# Swapping antibody residues against a Brevundimonas helix-turn-helix protein

The binder covers a mostly helical surface on a helix-turn-helix domain-containing protein from Brevundimonas sp. An aromatic patch leads into a glycine-containing loop, and nearby lies a helix of mixed charged and hydrophobic residues, followed by an acidic turn. The binder is an antibody Fv. All structures here, and every gain, loss or tie, come from computation rather than measurement.

Target: MHFRPAANDVLVAEDLAFVQWFGVSAGRARVLSMLWRAQGEIVSASCFGLSRRSVYVYVSELRMALDPGAIHTRSKSGYALTQSGLDECRAALGAMHRWWSSEAAESRSLAA

Starting design: VH: QVQLQQSGAELVRPGTSVKISCKASGYTPPKFRIGWVKQRPGHGLEWIGDINLGGGYTNYNEKFKGKATLTADTSSSTAYMQLSSLTSEDSAVYFCATYYLGNQYWGQGTTLTVSS VL: DIQMTQSSSSFSVSLGDRTTITCKASEDIEFALAWFQQKPGNAPRLLISGADDLHTGVPSRFSGSGSGKDYTLSITSLQTEDVATYYCQQYGVYYKTFGGGTKLEIK

Co-folded model of the target and the binder:
């Protein structure tokens, strides 16, 4: 099953979490979010809305930021998160959610 | 601006251990992965492993398992590499490095000399 | 393990000349290749990632190319500040492997 990304280019909460957690740019975070939403299924290189060369570059840079082995090339034109990559992204999203919830609670306390 | 500051040069005897530090500053993300690289004259660069400052999760080059131990102190944003059972082959410059927001940042290097 | 081979350990080149440095991987690394410049006494400096993506602040006379197992770094008009050792590195798998390095010297 191939993941089909949303047409909207607006940065979503997942993209922001990946930017903040991994220290990657928004474009790289968007590619990572698409891989995450596919939940380990292959995402064809054409699905990212980028040139094939740009996809190669973005994936290469994600491999520098994430733990080694997080992204598997399943065919010449497709990519998937491995189980370790899924675990890493899940941890990132959970941790960022806890951070944002903690900041929201702290802000309400200070405003009260 | 991310900066990586390494501990100073070490001169040690064979069979001992040494601990090299790499202090990170100017970053904000909870996950901040520090890699370690060895450089000997005539042997180029070798990746040793890396560690996440936020959680202590480590990943090693198989060649360095048993030789290098990576640890971190989250409160001080400092990564450590301990090298054990030192021999003359461990004499090298050791670098820490990280990738952050599209850039690479390297420490200044730590020279280790193992001499009797 | 993926081995990275730089076939020349050194080149002697003239200022203003065009030169190329080659790097061969033992397995297909799918553009997961970086080039580093290192001058004596300094840490390596990232020039290129993704085989051909020039890093910010790197002069445009540097370029990268290649695919599969075979990659090339080119310098189109050698300057004095380009005298250095150049390393390739693969990062397509969980471990990283560097080439042996190629030293550029002035004739």
């Amino acid at each position: 099953m191939h993941f089909r990304p949303a047409a909207n280019d607006v940065l979503v909460a997942e993209d922001l979490a990946f930017v903040q957690w991994f220290g990657v740019s928004a474009g790289r975070a968007r590619v990572l979010s698409m891989l995450w939403r596919a939940q380990g299924e292959i995402v064809s290189a054409s699905c990212f809305g980028l040139s094939r060369r740009s996809v190669y570059v973005y994936v290469s840079e994600l491999r520098m930021a994430l733990d080694p082995g997080a992204i598997h090339t399943r065919s010449k034109s497709g990519y998937a998160l491995t189980q370790s990559g899924l675990d890493e992204c899940r941890a990132a999203l959970g941790a960022m959610h806890r951070w944002w919830s903690s900041e929201a609670a702290e802000s309400r306390s200070l405003a009260a | 601006q991310v900066q990586l500051q390494q501990s100073g040069a070490e001169l040690v005897r064979p069979g001992t251990s040494v601990k090299i530090s790499c202090k990170a500053s100017g970053y904000t993300p909870p996950k901040f992965r520090i890699g370690w690289v060895k450089q000997r004259p005539g042997h180029g660069l070798e990746w040793i492993g890396d560690i996440n400052l936020g959680g202590g999760y480590t990943n090693y080059n198989e060649k360095f398992k048993g030789k290098a131990t990576l640890t971190a102190d989250t409160s001080s944003s400092t990564a450590y590499m301990q090298l054990s059972s030192l021999t003359s082959e461990d004499s090298a410059v050791y670098f820490c490095a990280t990738y952050y927001l599209g850039n690479q940042y390297w420490g200044q290097g730590t020279t280790l000399t193992v001499s009797s | 393990d993926i081995q990275m081979t730089q076939s020349s350990s050194s080149f002697s080149v003239s200022l203003g000349d065009r030169t190329t440095i080659t790097c061969k991987a033992s397995e297909d690394i799918e553009f997961a290749l970086a080039w580093f410049q290192q001058k004596p006494g300094n840490a390596p400096r990232l020039l290129i990632s993704g085989a051909d993506d020039l890093h910010t602040g790197v002069p445009s006379r540097f370029s990268g190319s290649g695919s599969g197992k075979d990659y090339t770094l080119s310098i189109t008009s050698l300057q004095t500040e380009d005298v250095a050792t150049y390393y390739c590195q693969q990062y397509g798998v969980y471990y990283k492997t560097f080439g042996g390095g190629t030293k550029l010297e002035i004739k």

H: and L: mark the antibody's heavy and light chains, each numbered sequentially, and unprefixed residues belong to the target.

## Trial 1: H:Y99N/L:F31L

H:Tyr99, in CDR-H3, hydrogen-bonds to Glu61 and rests against Met64 and Ala65, while L:Phe31, in CDR-L1, lies against Tyr56. Swapping in asparagine and leucine underperforms the starting design in silico. The variant has no reliable pose, so its contacts are unknown, but smaller side chains may fail to reach the helix both rings touched.

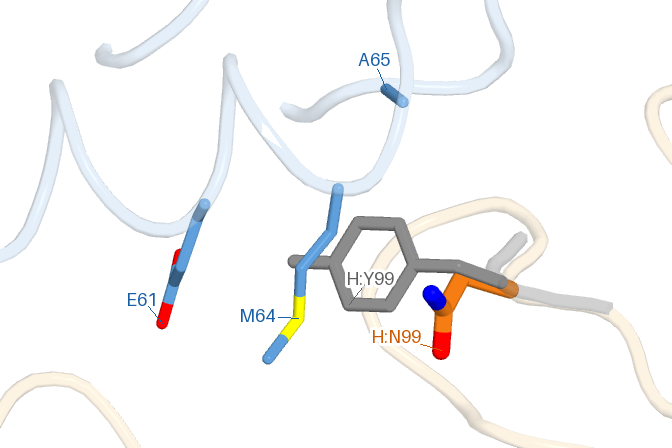
H:Y99N overlaid on the earlier pose near Glu61, Met64 and Ala65, with the old side chain gray, the new one orange and target residues blue. In every panel, a dashed line is a polar contact in that particular model; the text counts only contacts that most of the models share.

## Trial 2: H:K31V/H:Y100E

H:Lys31, in CDR-H1, packs against Trp21 and Phe22 and forms salt bridges with Asp67 and Glu88. H:Tyr100 covers Gly23. Valine and glutamate here give a predicted loss, with the binder's placement uncertain. Branching beside the aromatic patch or a charge beside Gly23 could be responsible.

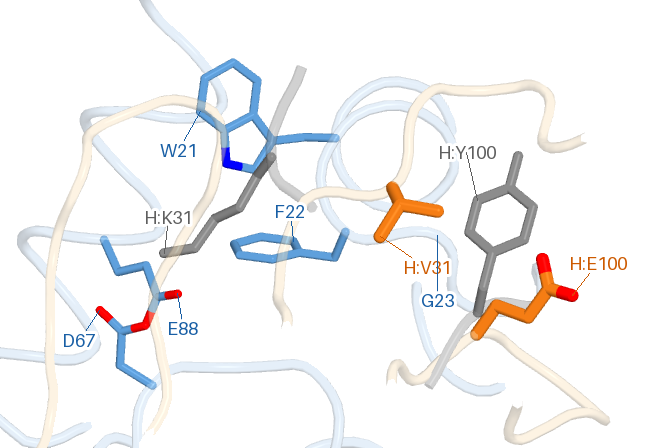
H:K31V/H:Y100E overlaid on the earlier pose near Trp21, Phe22, Gly23, Asp67 and Glu88.

## Trial 3: L:S49H/L:G50D

Framework residue L:Ser49 grazes Glu61 and Met64, and L:Gly50, in CDR-L2, grazes Val57 and Ser60. With histidine and aspartate, the design ranks lower and yields no dependable pose. Both swaps add bulk close to the helix, where there may be little room.

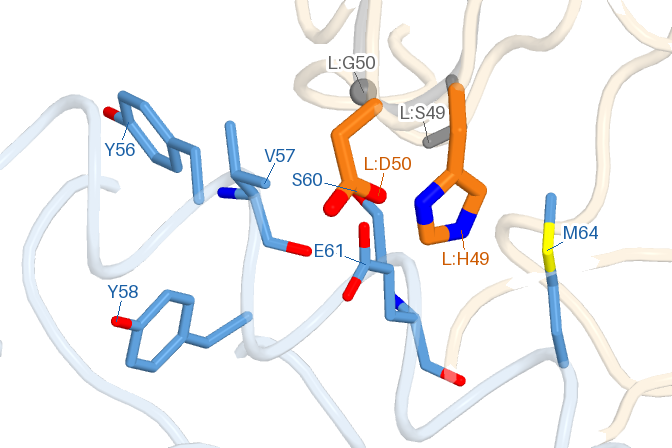
L:S49H/L:G50D overlaid on the earlier pose near Val57, Ser60, Glu61 and Met64.

## Trial 4: L:F31Y/L:D52E

L:Phe31, against Tyr56, gains a hydroxyl, and L:Asp52, which packs and pairs with Arg53, grows by one methylene. The variant is predicted to bind far more tightly and becomes the best design so far.

L:Tyr31 now touches Arg53 as well as Tyr56. L:Glu52 keeps the salt bridge, and neighboring L:Asp53 adds its own. Surrounding the arginine with a ring and acidic groups plausibly explains the gain, though neither swap can be credited alone.

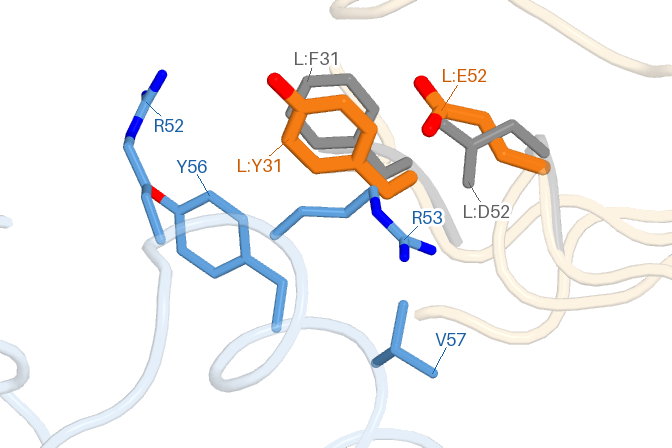
L:F31Y/L:D52E near Arg53 and Tyr56, with the old binder overlaid on the new pose.

## Trial 5: H:P29F/H:K31Y

H:Pro29 sits against Phe22 and Gly23. H:Lys31, besides its packing and salt bridges, now shares a backbone hydrogen bond with Trp21. Making both aromatic brings a large predicted loss against the best design so far. No trustworthy pose emerges, and either ring could be crowding CDR-H1.

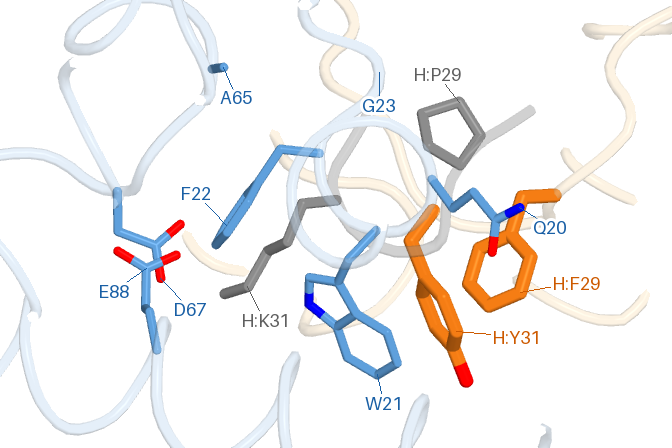
H:P29F/H:K31Y overlaid on the earlier pose near Trp21, Phe22, Gly23, Asp67 and Glu88.

## Trial 6: H:P29Q/H:K31Y

Glutamine replaces H:Pro29 beside Phe22 and Gly23, and tyrosine again replaces the salt-bridging H:Lys31. This pair ranks far lower, without a settled pose. The shared H:Tyr31 is the natural suspect, perhaps too bulky beside Trp21, although both trials also remove the proline.

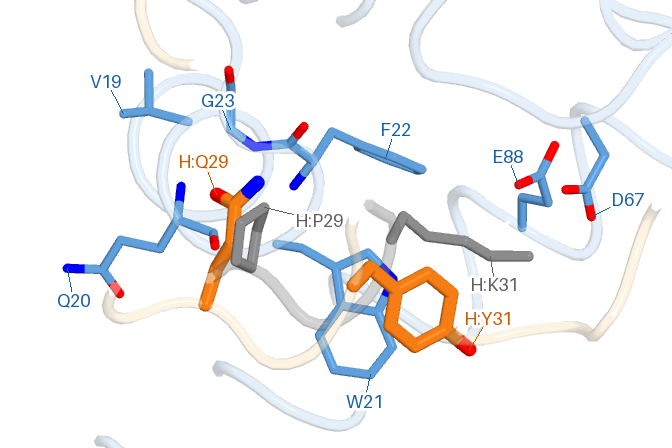
H:P29Q/H:K31Y overlaid on the earlier pose near Trp21, Phe22, Gly23, Asp67 and Glu88.

## Trial 7: H:P29S/L:E30D/L:Y31D/L:G50A

Serine replaces H:Pro29 next to Phe22 and Gly23. Aspartates replace L:Glu30, on Tyr56, and L:Tyr31, on Arg53 and Tyr56. Alanine replaces L:Gly50, whose backbone hydrogen-bonds to Arg53. The set is predicted to destabilize the complex.

The pose shifts. H:Ser29 bonds to the Trp21 backbone and L:Asp30 reaches Arg63 and Thr73, but L:Asp31 only brushes Tyr56. The backbone bonds from L:50 to Arg53 and H:31 to Trp21 disappear, as does L:Lys96's contact with Met64. The new polar contacts apparently do not repay these losses.

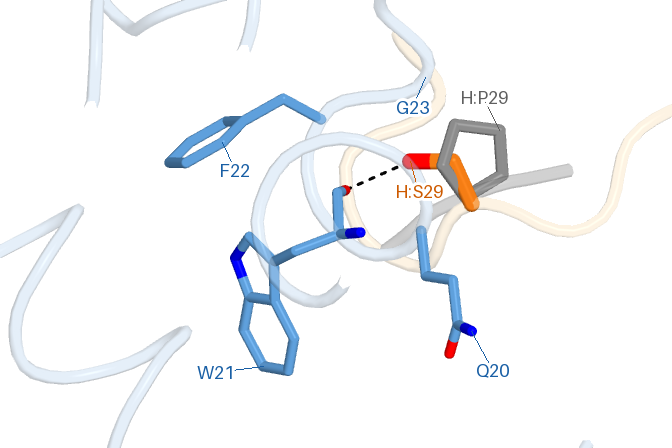
H:P29S near Gln20, Trp21, Phe22 and Gly23.

## Trial 8: H:R33P/H:L101V

H:Arg33 touches Ala65 and forms a salt bridge with Asp67. H:Leu101 packs against Gly23 and Val24 and makes a backbone hydrogen bond with Gly23. With proline and valine, the design is predicted to bind more weakly.

H:Pro33 only skims Met64 and Ala65, and H:Val101 keeps the backbone bond but loses the packing. The missing charge pair and shorter hydrophobic reach may both matter.

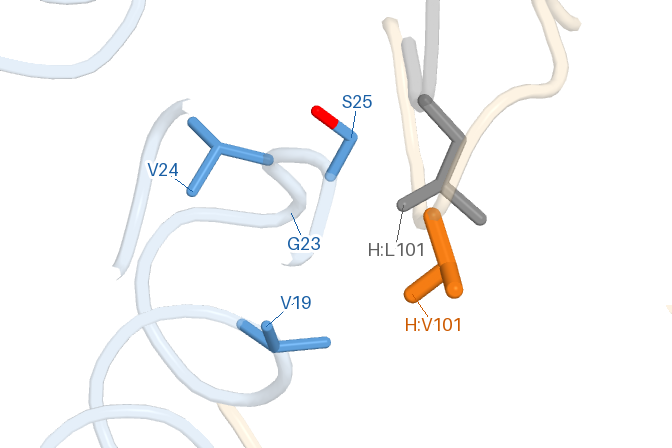
H:L101V near Gly23, Val24 and Ser25.

## Trial 9: H:P29V/H:N52Y

Valine replaces H:Pro29 against Phe22 and Gly23, and tyrosine replaces H:Asn52, a CDR-H2 residue in light contact with Asp67. The variant underperforms by a wide margin in silico. Its pose is too uncertain to show why, though a large ring may not fit beside Asp67.

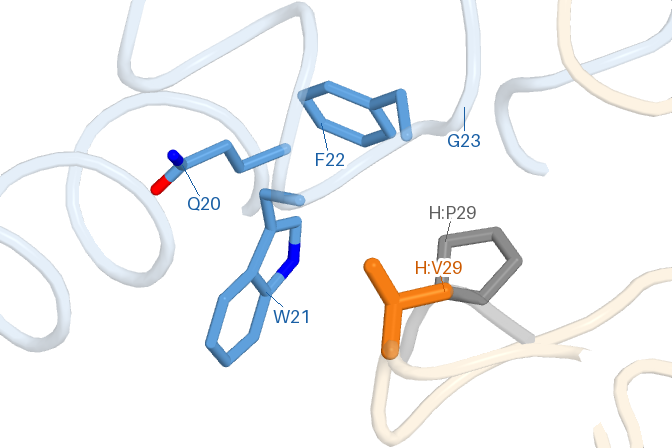
H:P29V overlaid on the earlier pose near Trp21, Phe22 and Gly23.

## Trial 10: L:E30L/L:G50L

Leucines replace L:Glu30, against Tyr56, and L:Gly50, backbone-bonded to Arg53. The predicted loss is large, and no reliable pose results. Aspartate, alanine and leucine at L:50 have all appeared in lower-ranking designs, suggesting a need for glycine's size or flexibility, though none is tested alone.

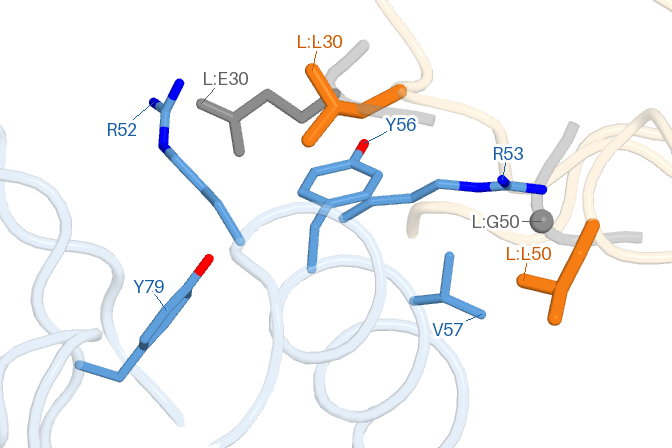
L:E30L/L:G50L near Arg53, Tyr56 and Val57.

## Trial 11: H:P29F/H:K31S/H:Y100I/H:G102D

H:Pro29, on Phe22 and Gly23, becomes phenylalanine. H:Lys31, bridging Asp67 and Glu88 beside Trp21, becomes serine. H:Tyr100, on Gly23, becomes isoleucine, and H:Gly102, without a stable contact, becomes aspartate. The combination ranks far higher, and all four swaps carry forward.

H:Phe29 takes over the proline's contacts. H:Ser31 gives up both salt bridges but keeps the backbone bond and aromatic packing, while H:Ile100 only grazes Gly23. H:Asp102 bonds to Ser25 and pairs with Arg28, though it sits near the like-charged Glu61. Credit cannot be divided, but the lysine's salt bridges look dispensable, and H:Phe29 being tolerated here strengthens the suspicion of H:Tyr31 in trial 5.

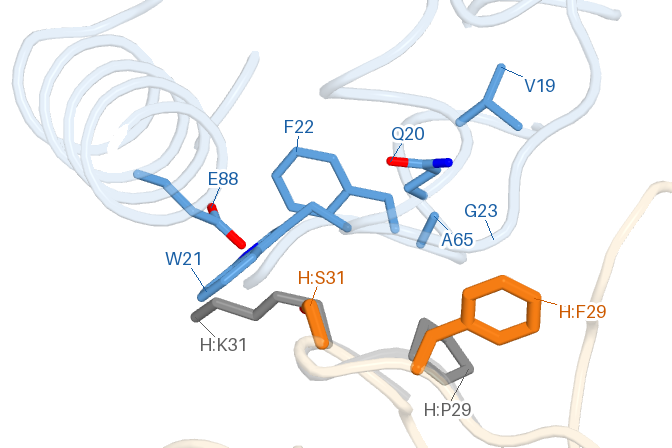
H:P29F/H:K31S near Trp21, Phe22, Gly23 and Glu88.

## Trial 12: H:Q104W/L:E30Y

Tryptophan replaces H:Gln104, which has no lasting target contact, and tyrosine replaces L:Glu30 against Tyr56. The pair is predicted to stabilize the complex and is kept.

H:Trp104 reaches Met64, and L:Tyr30 stays on Tyr56. Methionine and tyrosine both pack well against aromatic rings, so either swap could help by burying more surface.

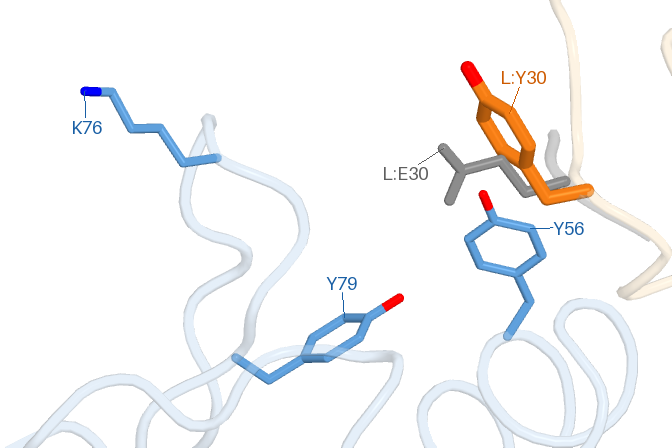
L:E30Y near Tyr56, Lys76 and Tyr79.

## Trial 13: H:S31G/H:G55S

H:Ser31, backbone-bonded to Trp21 and packed against Trp21 and Phe22, becomes glycine. H:Gly55, with no steady contact in CDR-H2, becomes serine. This variant outperforms the best design so far in silico and replaces it.

H:Gly31 retains only the backbone bond, and H:Ser55 brushes Asp67. H:Tyr27 now hydrogen-bonds to the backbones of Val19 and Gln20 and covers Gly23, while H:Phe29 leaves Phe22 and Gly23 and H:Leu101 leaves Val24. Glycine may let CDR-H1 settle into a better fit, though the serine could contribute.

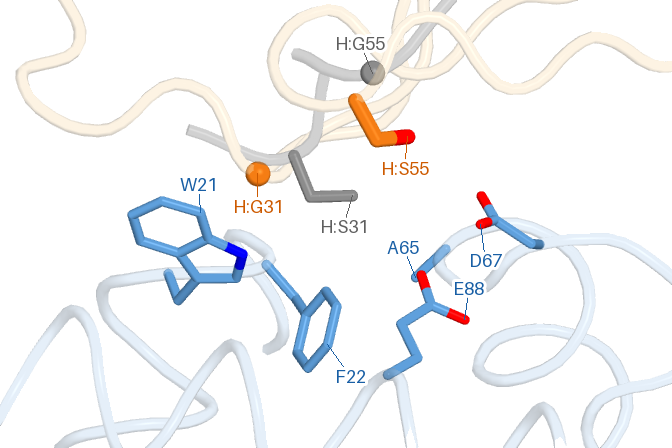
H:S31G/H:G55S near Trp21, Phe22 and Asp67.

## Trial 14: H:I100L/H:L101N/L:Y31R/L:Y94N

Leucine replaces H:Ile100, which grazes Gly23, and asparagine replaces H:Leu101, packed and backbone-bonded there. Arginine replaces L:Tyr31 on Arg53 and Tyr56, and asparagine replaces L:Tyr94 at the edge of Pro68. The result is predicted to bind far more weakly.

H:Leu100 packs on Gly23, H:Asn101 keeps only the backbone bond, and L:Asn94 still skims Pro68. L:Arg31 hydrogen-bonds to Tyr56 but leaves Arg53, possibly repelled. The pose shifts, stripping H:Tyr27 of its new contacts and bringing H:Asp50 near the like-charged Asp67. These costs seem to outweigh new contacts from H:Arg33 to Glu88 and H:Asn52 to Trp21.

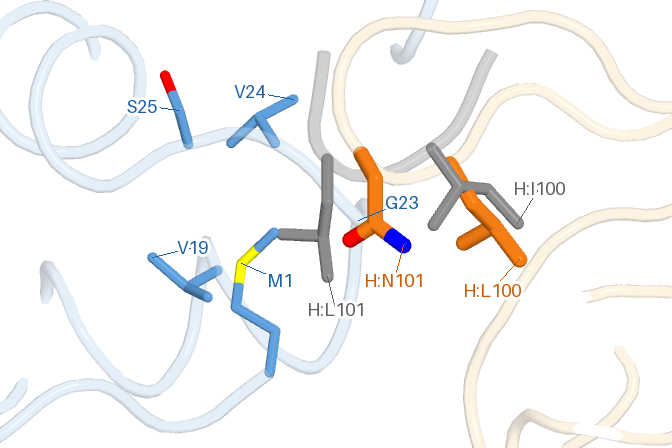
H:I100L/H:L101N near Gly23, Val24 and Ser25.

## Trial 15: H:D102G/L:H55Q

H:Asp102, engaging Ser25 and Arg28 near Glu61, reverts to glycine, and L:His55, without a stable contact, becomes glutamine. The ranking is essentially unchanged, so the best design so far stands.

Neither new residue holds on to the target. The aspartate's attractions may be offset by repulsion from Glu61, which hints that the other swaps drove trial 11's gain.

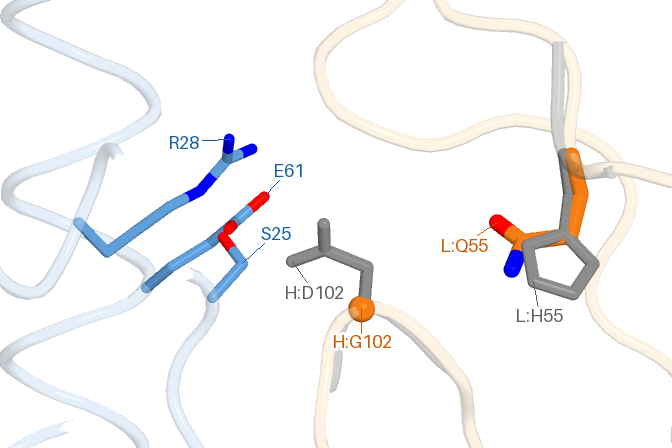
H:D102G/L:H55Q with Ser25, Arg28 and Glu61.

## Trial 16: H:F32R/L:Y31D

Arginine replaces H:Phe32, which lightly touches Trp21 and Phe22, and aspartate replaces L:Tyr31 against Arg53 and Tyr56. The variant ranks lower.

H:Arg32 bonds to the Gln20 backbone and packs against Phe22, and L:Asp31 pairs with Arg53 but leaves Tyr56. H:Asn52 and L:Tyr94 also gain contacts. However, H:Gly31 loses its bond to Trp21 and H:Tyr27 leaves Gly23. The added contacts seem a poor trade for that backbone bond and ring packing.

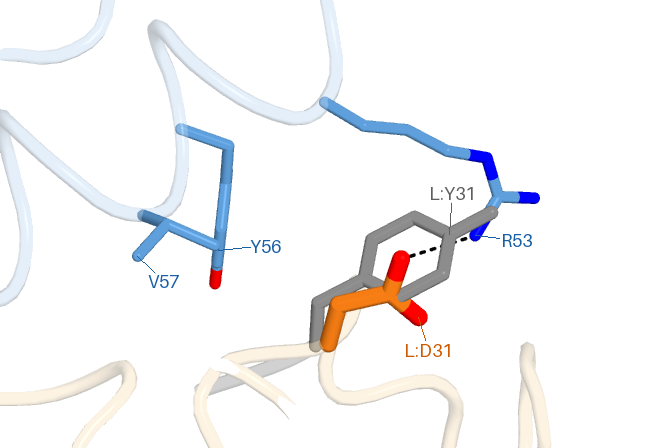
L:Y31D near Arg53, Tyr56 and Val57.

## The resulting design

The overall best comes from trial 13. It ranks far higher than the start and has a confidently predicted interface. It carries H:P29F/H:K31G/H:G55S/H:Y100I/H:G102D/H:Q104W and L:E30Y/L:F31Y/L:D52E.

Final design: VH: QVQLQQSGAELVRPGTSVKISCKASGYTFPGFRIGWVKQRPGHGLEWIGDINLGSGYTNYNEKFKGKATLTADTSSSTAYMQLSSLTSEDSAVYFCATYILDNWYWGQGTTLTVSS VL: DIQMTQSSSSFSVSLGDRTTITCKASEDIYYALAWFQQKPGNAPRLLISGAEDLHTGVPSRFSGSGSGKDYTLSITSLQTEDVATYYCQQYGVYYKTFGGGTKLEIK

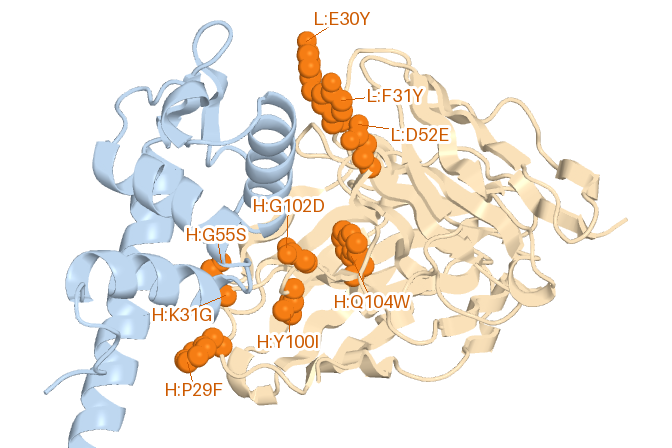
The whole final complex, with the target pale blue, the binder pale orange and side chains that differ from the start as orange spheres.

## What this target wants from a binder

Along Val19 to Gly23, the predictions favor backbone hydrogen bonds backed by hydrophobic packing. H:Tyr27 bonds to Val19 and Gln20, a small residue at H:31 to Trp21, and H:Leu101 to Gly23. H:Phe29 ends up against Gln20, Trp21, Met96 and Trp99.

On the helix from Arg53 to Ala65, they favor aromatics: L:Tyr30 and L:Tyr31 on Tyr56, and H:Tyr99, H:Trp104 and L:Tyr91 around Met64, with H:Tyr99 also bonding to Glu61. Complementary charges flank these rings, with L:Glu52 and L:Asp53 at Arg53 and H:Arg33 at Asp67. The salt bridge to Arg28 appears optional.

Since swaps always come in groups, the cautions are inferences. The predictions disfavor tyrosine or valine at H:31, anything larger than glycine at L:50, valine or asparagine at H:101, and giving up the ring at L:31, even for a salt bridge.